The target is a TraB family protein from the Asgard group.

Target sequence: MAAESDRIVFVSVIHTDVESVEEARRVVKEIRPDVVAVELDHDRYNQLMNPPDEGDIVQTGSGDMAQDLMQQLAILEKSLSEITGSDVGDEMIAAIEEGRAVGAKIALVDRPMMATVHAMMQVSVDEIYKLTEMLPDATKDIKGGGASDLLAMLKEDRAVNDLMEQFRSEFPGLANVLIEQRDQYVANALHFILNDVKGRIVAVLGAGHIQGVKAALKQLLQ

Starting minibinder sequence: MTVEDLSPAQLFLVLFQVLGPDAEATARALALSPEEFRRRLREGPEDAVFQRDPSGIYQWRRR

Folding the sequences together gives this model.
Amino acid sequence: MAAESDRIVFVSVIHTDVESVEEARRVVKEIRPDVVAVELDHDRYNQLMNPPDEGDIVQTGSGDMAQDLMQQLAILEKSLSEITGSDVGDEMIAAIEEGRAVGAKIALVDRPMMATVHAMMQVSVDEIYKLTEMLPDATKDIKGGGASDLLAMLKEDRAVNDLMEQFRSEFPGLANVLIEQRDQYVANALHFILNDVKGRIVAVLGAGHIQGVKAALKQLLQ
Amino acid sequence: MTVEDLSPAQLFLVLFQVLGPDAEATARALALSPEEFRRRLREGPEDAVFQRDPSGIYQWRRR
């Protein structure tokens, strides 16, 4: 059981971080795994490979609250990537490219995008509203130039874990959807791959998911 | 700088950096008409199976 999970090499990434792109590429090249697993689903992979025009994004205020929230969060993520110079998903695409170059199979292990949207519609209106009210300040803060300091903070040993605990305490329904449920999907996918191949797997996951995925996988391997 | 020093907006920016590209991909999918969005929503998680397709790519697929 422990030896089975030792076949997975985890790469913890921070999205829009150039250093994470380089690390993902380096580990895949060094390990030469049977499978490179990335935190994408089919739809997100296709969107990264075939990006739509910038004018295709629906403006906020035209749908339900969960839809509007996700659109506002996407605008914030896009704004951050423009400042840092590394697009959201670059680290996953880099891992896929290197995986193909060393002859690895590719795995898209994340929960289907529409499943995430469906689960979001079950979250308490109070949590959605609370989060939505905070977003205008986020836009101003990003344009104020603090992004590189935030990125440096996220690379400290316990910063991600502390952030995740604060998010769970303040937004338990959203944390369940965005963290716990997704971690279970990823763990189930990795468990399937472990049973389908004999060699090593490189799993490239966002830093906020590494601990939860490892814990869920441990339960599956009992 | 620590998590306790973060404003609410900074907390959200940090959070979405670590959770991945869900928000951008979801927003682009939500550019669909309301009817098309609801149709895809109904095709959601109850049908997904993780499998290796004939090209060798592993992914969650609708049954």

Every structure and outcome described here is a computational prediction, not a measurement.

The first design edits the binder with Met1→Leu and Leu30→Gly, and ranks about level with the starting sequence, which remains the reference, the best design so far. Leu1 rests against the target's Asp149 and Met153, where methionine only grazed Met153. Gly30 gives up leucine's packing on target Gln67, but its backbone keeps the hydrogen bond to that residue and adds one to target Gln71. The gains and losses may offset each other.

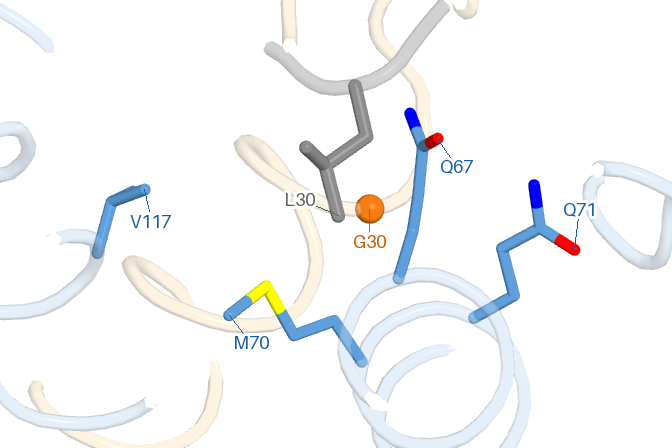
Leu30→Gly beside target Gln67, Met70, Gln71 and Val117, with the old side chain in gray, the new in orange and target residues in blue. Throughout, dashed lines are the polar contacts of just the one model drawn; the text counts only contacts that most of the models share.

Ala29→Asp, in the binder's second helix, leaves predicted affinity essentially unchanged and is not kept. Aspartate touches target Met113 as alanine does, but brings a negative charge close to target Asp43. Binder Leu30 also loses its backbone hydrogen bond to target Gln67. Both look unfavorable, so the contacts do not explain the tolerance.

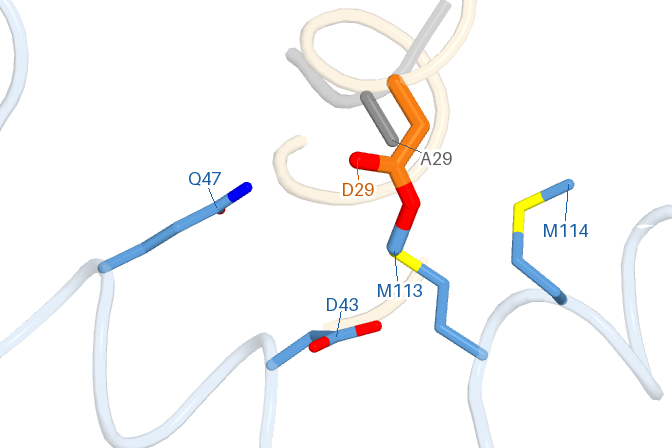
Ala29→Asp among target Asp43, Gln47, Met113 and Met114.

With Ala23→Phe and Phe50→Met, the design performs much like the reference in silico, and neither edit is retained. In the second helix, Phe23 extends alanine's contact with target Leu73 to Met70 and Ala74, and its backbone hydrogen-bonds to target Glu77. In the first strand, Met50 holds on to target Ala189 and Phe192 but lets go of Val109 and Ile193. Hydrophobic contact gained at one site may balance that lost at the other.

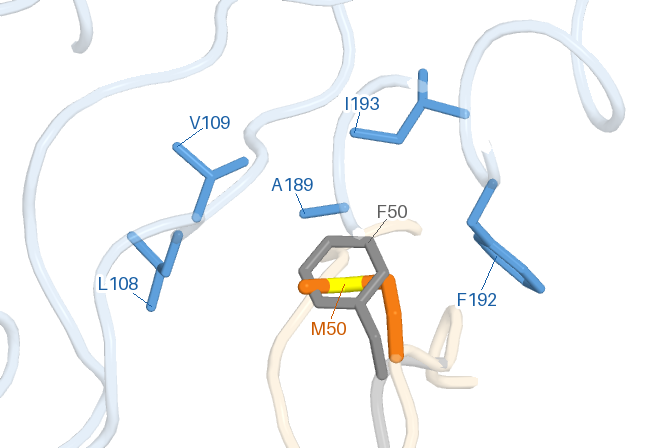
Phe50→Met with target Val109, Ala189, Phe192 and Ile193.

Pro21→Val ranks far higher and becomes the reference. This position lies in the loop between the binder's first two helices. Proline sits against target Val88, whereas valine meets target Leu178 in a shifted pose, and binder Asp22, Ala27 and Ala29 gain contacts with target Arg44, Met70 and Val117, respectively. Some packing along the first helix is lost. Because proline's ring restricts the backbone, a plausible reading is that valine lets the loop settle differently while still offering a hydrophobic side chain.

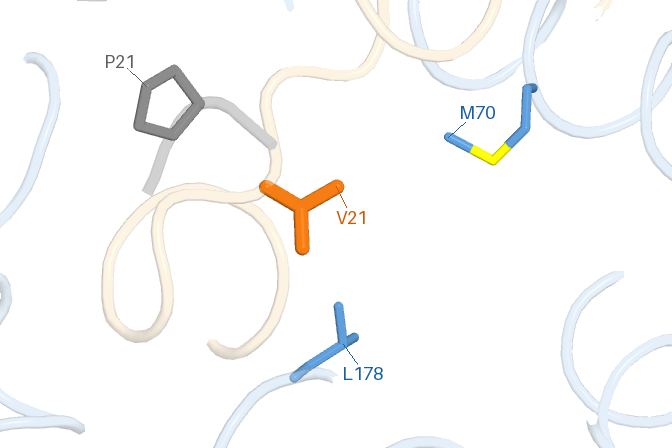
Pro21→Val near target Met70 and Leu178, with the old binder superimposed on the new pose.

The next design combines Leu15→Ser and Phe16→Met in the first helix, and the modelled interface improves. Ser15 still touches target Phe167, as leucine did. Met16 keeps phenylalanine's contact with target Leu73 and also reaches Glu77, while the binder's N-terminal residues pick up target Leu150, Asp162 and Gln166. A flexible methionine may fit here more easily than a rigid ring, though the effects of the two edits cannot be separated. Both are carried forward.

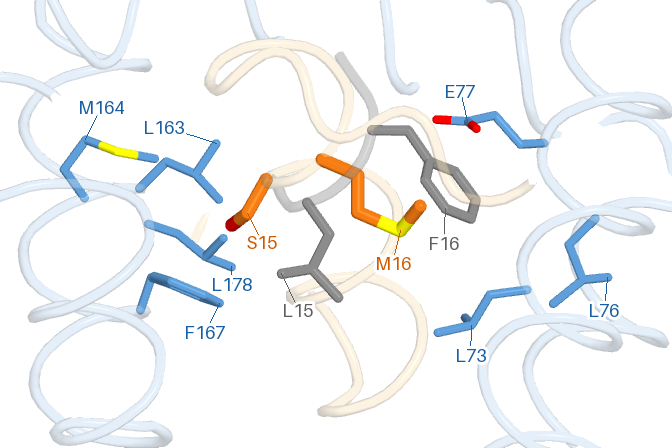
Leu15→Ser and Phe16→Met amid target Leu73, Glu77, Leu163 and Phe167.

Tyr58→Trp makes no appreciable difference to the ranking, so tyrosine stays. From the binder's second strand, either residue forms backbone hydrogen bonds with target Ile106 and Leu108, hydrogen-bonds to Asp196, and lies against Lys105, Ala107, Phe192 and Ile193. The larger indole also reaches target Val35 and Val197, but tyrosine apparently already supplies what this site needs.

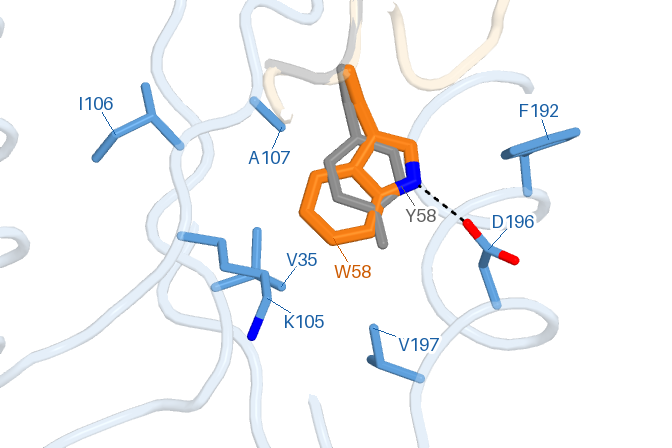
Tyr58→Trp surrounded by target Val35, Lys105, Phe192, Asp196 and Val197.

Pairing Glu24→Asp with Ile57→Val holds predicted affinity about steady, and the reference stands. Each edit shortens a side chain by one carbon while preserving its character. Binder position 24 only skims target Ala74 and Glu77 in either form, and Val57 leans on target Leu108 just as isoleucine does. The removed atoms seem to contribute little.

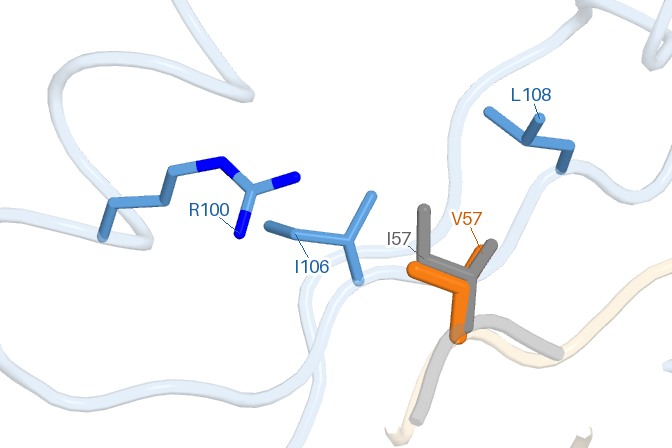
Ile57→Val next to target Arg100, Ile106 and Leu108.

A design carrying Ala9→Val and Asp22→Asn underperforms in silico and is set aside. In the first helix, Val9 adds target Leu131 and Ala138 to alanine's contact with Met134. In the loop, Asn22 stays on target Val88 and removes a negative charge near target Glu77. Locally both look helpful, but binder Met16, Ala27 and Ala29 lose their packing on target Leu73, Met70 and Val117, respectively. These indirect losses may account for the result, and either edit could cause them.

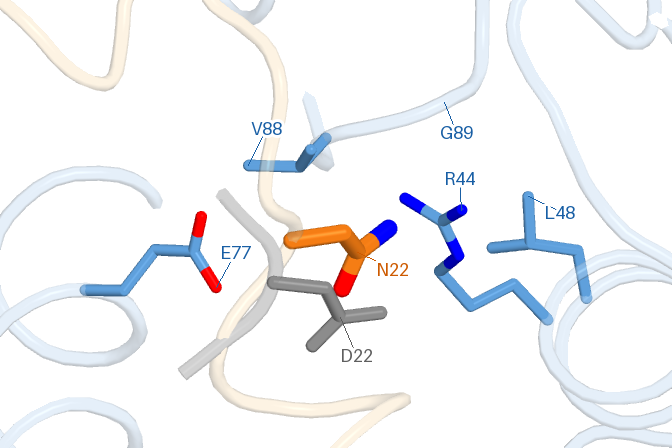
Asp22→Asn with target Arg44, Glu77 and Val88.

When Glu24→Ile is combined with Leu41→Phe, predicted affinity falls, and both edits are dropped. Ile24 packs against target Ala74, Glu77 and Lys78, where glutamate made only glancing contact. Phe41, in the third helix, adds target Val117 to leucine's contacts with Met114 and His118. Yet binder Ala27 and Ala29 again part from target Met70 and Val117, and binder Phe12 leaves target Leu174. New hydrophobic contacts may come at the cost of how the neighboring helices sit.

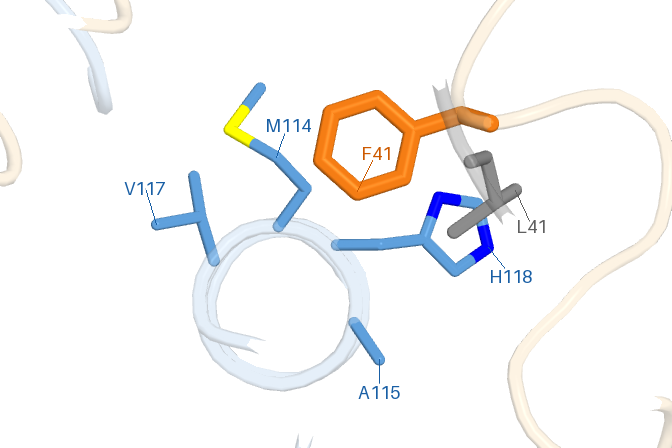
Leu41→Phe beside target Met114, Ala115, Val117 and His118.

Ala9→Ser together with Ser15→Leu ranks lower than the reference, which is unchanged. Ser9 trades alanine's contact with target Met134 for Asp137 and Ala138, plus a hydrogen bond to Asp141. Meanwhile, binder Gln10 loses its own bond to that aspartate. Leu15 adds target Leu163 to its contact with Phe167, but binder Leu11 comes away from Phe167. Each new residue appears to take over a neighbor's partner, and the loss cannot be assigned to either alone.

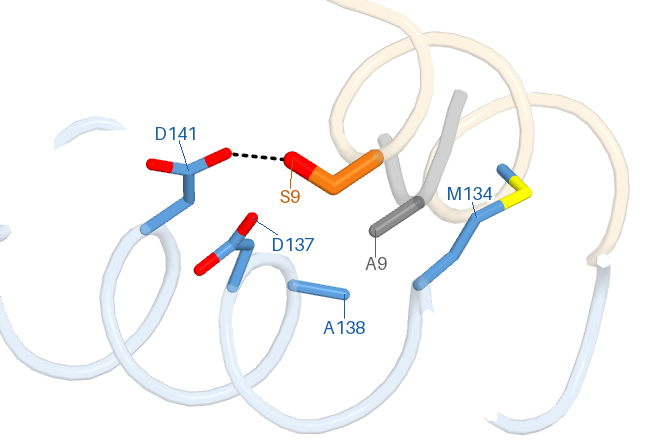
Ala9→Ser among target Met134, Asp137, Ala138 and Asp141.

With Ser15→Met and Pro45→Gly, predicted affinity rises, and this design becomes the reference. Where serine touched only target Phe167, Met15 spans Leu163, Met164 and Phe167, a hydrophobic patch that should suit a long, adaptable side chain. Nearby, binder Pro8 and Ala9 gain target Phe171 and Leu135. In the third helix, Pro45 had no consistent contact, and Gly45 merely brushes target Pro112 and Ala115. The contacts point toward methionine, but a backbone effect of glycine remains possible.

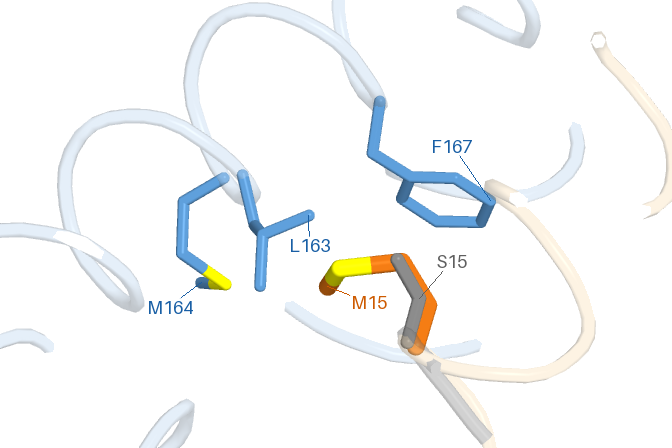
Ser15→Met facing target Leu163, Met164 and Phe167.

Leu6→Tyr and Trp60→Tyr yield a modelled interface of similar quality and are not adopted. Tyr6 leaves leucine's partner, target Met153, for Asp162, Leu163 and Gln166, hydrogen-bonding to the aspartate. Binder Val3 loses those same partners, so the change resembles a handover. In the second strand, Tyr60 keeps target Pro112 and Tyr185, and replaces tryptophan's hydrogen bond to the target's Val109 backbone with bonds to Asn188 and the Tyr185 backbone.

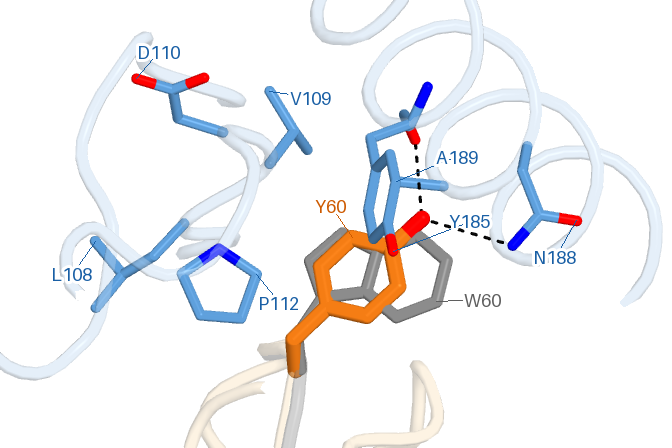
Trp60→Tyr with target Val109, Pro112, Tyr185 and Asn188.

Arg61→Gln ranks alongside the reference without replacing it. Arginine, in the binder's second strand, lies against target His42 and hydrogen-bonds to it, whereas glutamine makes no lasting contact. Since this edit stands alone, it suggests that the interaction is worth little, as is common for polar contacts that compete with water.

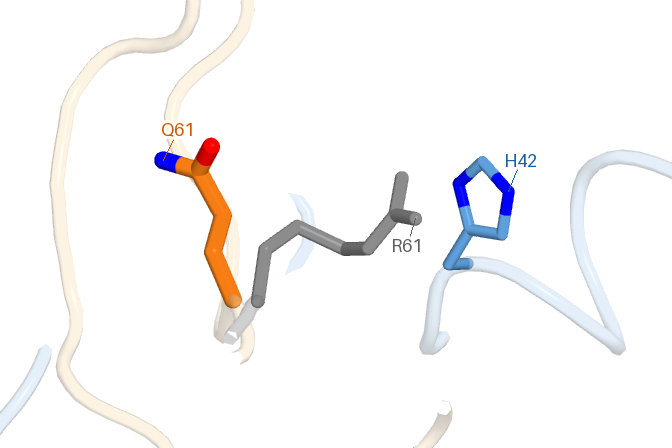
Arg61→Gln near target His42.

The combination of Arg40→Asn and Phe50→Met roughly matches the reference in silico and is not carried forward. In the third helix, Asn40 remains against target Met114 but loses arginine's salt bridge to target Asp43. Met50 again retains target Ala189 and Phe192 while giving up Val109 and Ile193. The salt bridge appears dispensable, and methionine seems to cover enough of the hydrophobic patch.

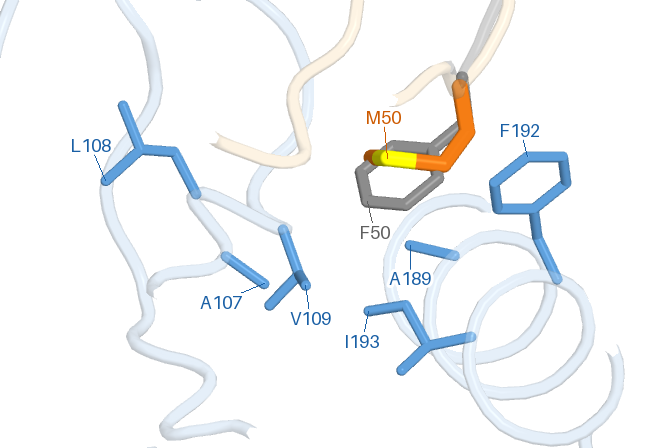
Phe50→Met alongside target Ala107, Val109, Ala189, Phe192 and Ile193.

After Met15→Thr and Arg40→Leu, predicted affinity is about the same, and the reference holds. Leu40 likewise keeps target Met114 without the salt bridge to Asp43. Thr15 touches target Phe167 but no longer Leu163 or Met164, while binder Met16 gains a contact with Phe167. That adjustment may compensate, and the result cautions against treating methionine's reach at position 15 as essential.

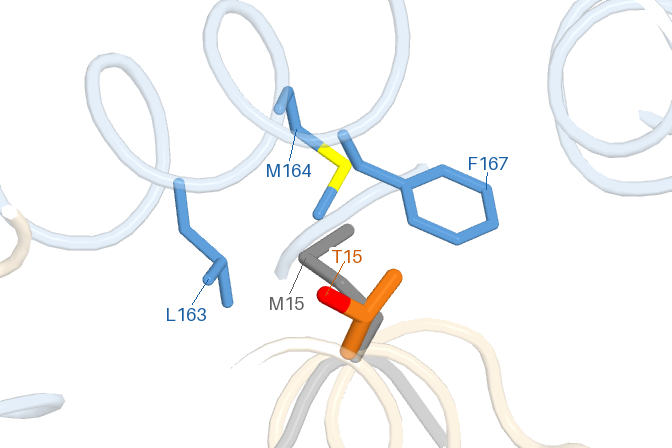
Met15→Thr beside target Leu163, Met164 and Phe167.

Phe50→Ser is tried alone, and the modelled interface deteriorates sharply, so phenylalanine stays. Its ring covers target Val109, Ala189, Phe192 and Ile193, whereas serine finds no stable partner. The pose shifts, with binder Arg52 losing target Lys105 and binder Tyr58 losing target Val35. Given that both Met50 designs hold their rank, the likely requirement is hydrophobic bulk rather than an aromatic ring as such.

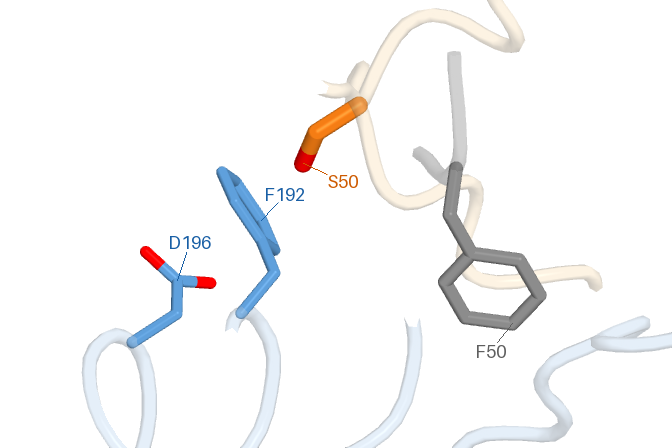
Phe50→Ser near target Phe192 and Asp196, with the old binder superimposed on the new pose.

A design with Gln17→Arg and Leu32→Ile ranks lower, and neither edit is kept. In the first helix, Arg17 preserves glutamine's hydrogen bonds to target His15 and Thr16 and its packing on Leu80, and adds a salt bridge to target Glu77. In a binder loop, Ile32 forms a backbone hydrogen bond to target Gln67, where leucine only grazed target Met114. However, binder Ala9, Phe12 and Ala29 lose target Leu135, Leu174 and Met114, respectively. The lost packing, or the cost of stripping water from arginine, may outweigh the new bonds, but the contacts do not settle it.

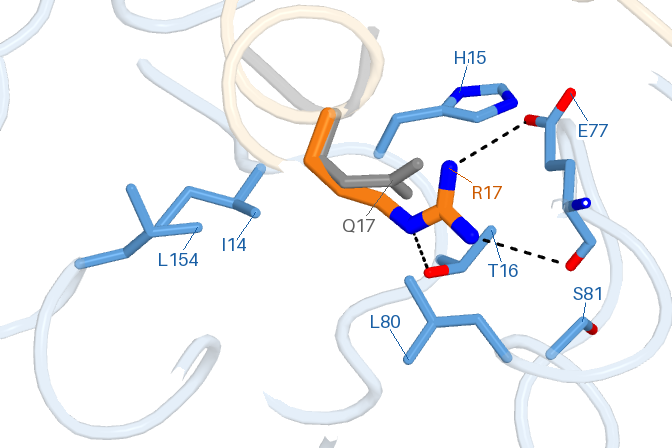
Gln17→Arg among target His15, Thr16, Glu77 and Leu80.

The best design overall carries Leu15→Met, Phe16→Met, Pro21→Val and Pro45→Gly relative to the start. It ranks far higher than the starting sequence, and its interface is predicted with confidence.

Final sequence: MTVEDLSPAQLFLVMMQVLGVDAEATARALALSPEEFRRRLREGGEDAVFQRDPSGIYQWRRR

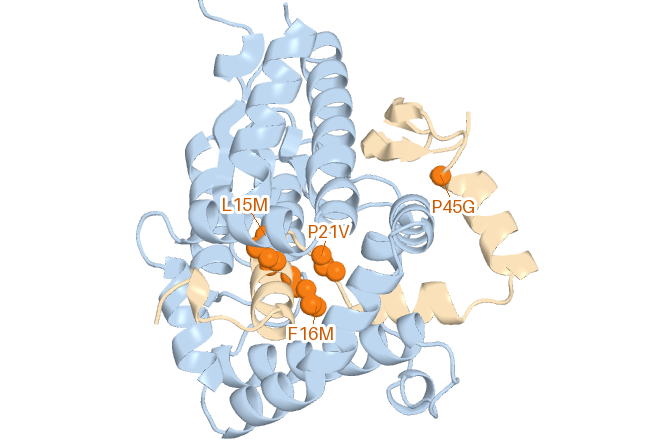
The final complex, with the target in pale blue, the binder in pale orange and side chains that differ from the start as orange spheres.

The predictions favor a binder whose first helix presents a largely hydrophobic face: Leu11, Phe12, Met15, Met16 and Leu19 cover the target surface around Leu73, Phe167 and Ile179, while binder residues 17 to 19 supply backbone hydrogen bonds. Position 15 follows no simple size rule. In the following loop, valine in place of proline at 21, against target Leu178, gives the clearest predicted gain. Binder Leu30, Phe37 and Leu41 add nonpolar packing along the target helix from Met114 to Met121.

In the strands, the predictions favor a large hydrophobic residue at binder position 50, against target Ala189 and Phe192, and accept either tyrosine or tryptophan at 58 and 60, where a ring can both pack and hydrogen-bond. The binder's arginines at 40 and 61 appear replaceable. The models argue most clearly against proline at 21 and a small polar residue at 50, and more tentatively against edits that add local contacts while loosening the packing of the first two helices.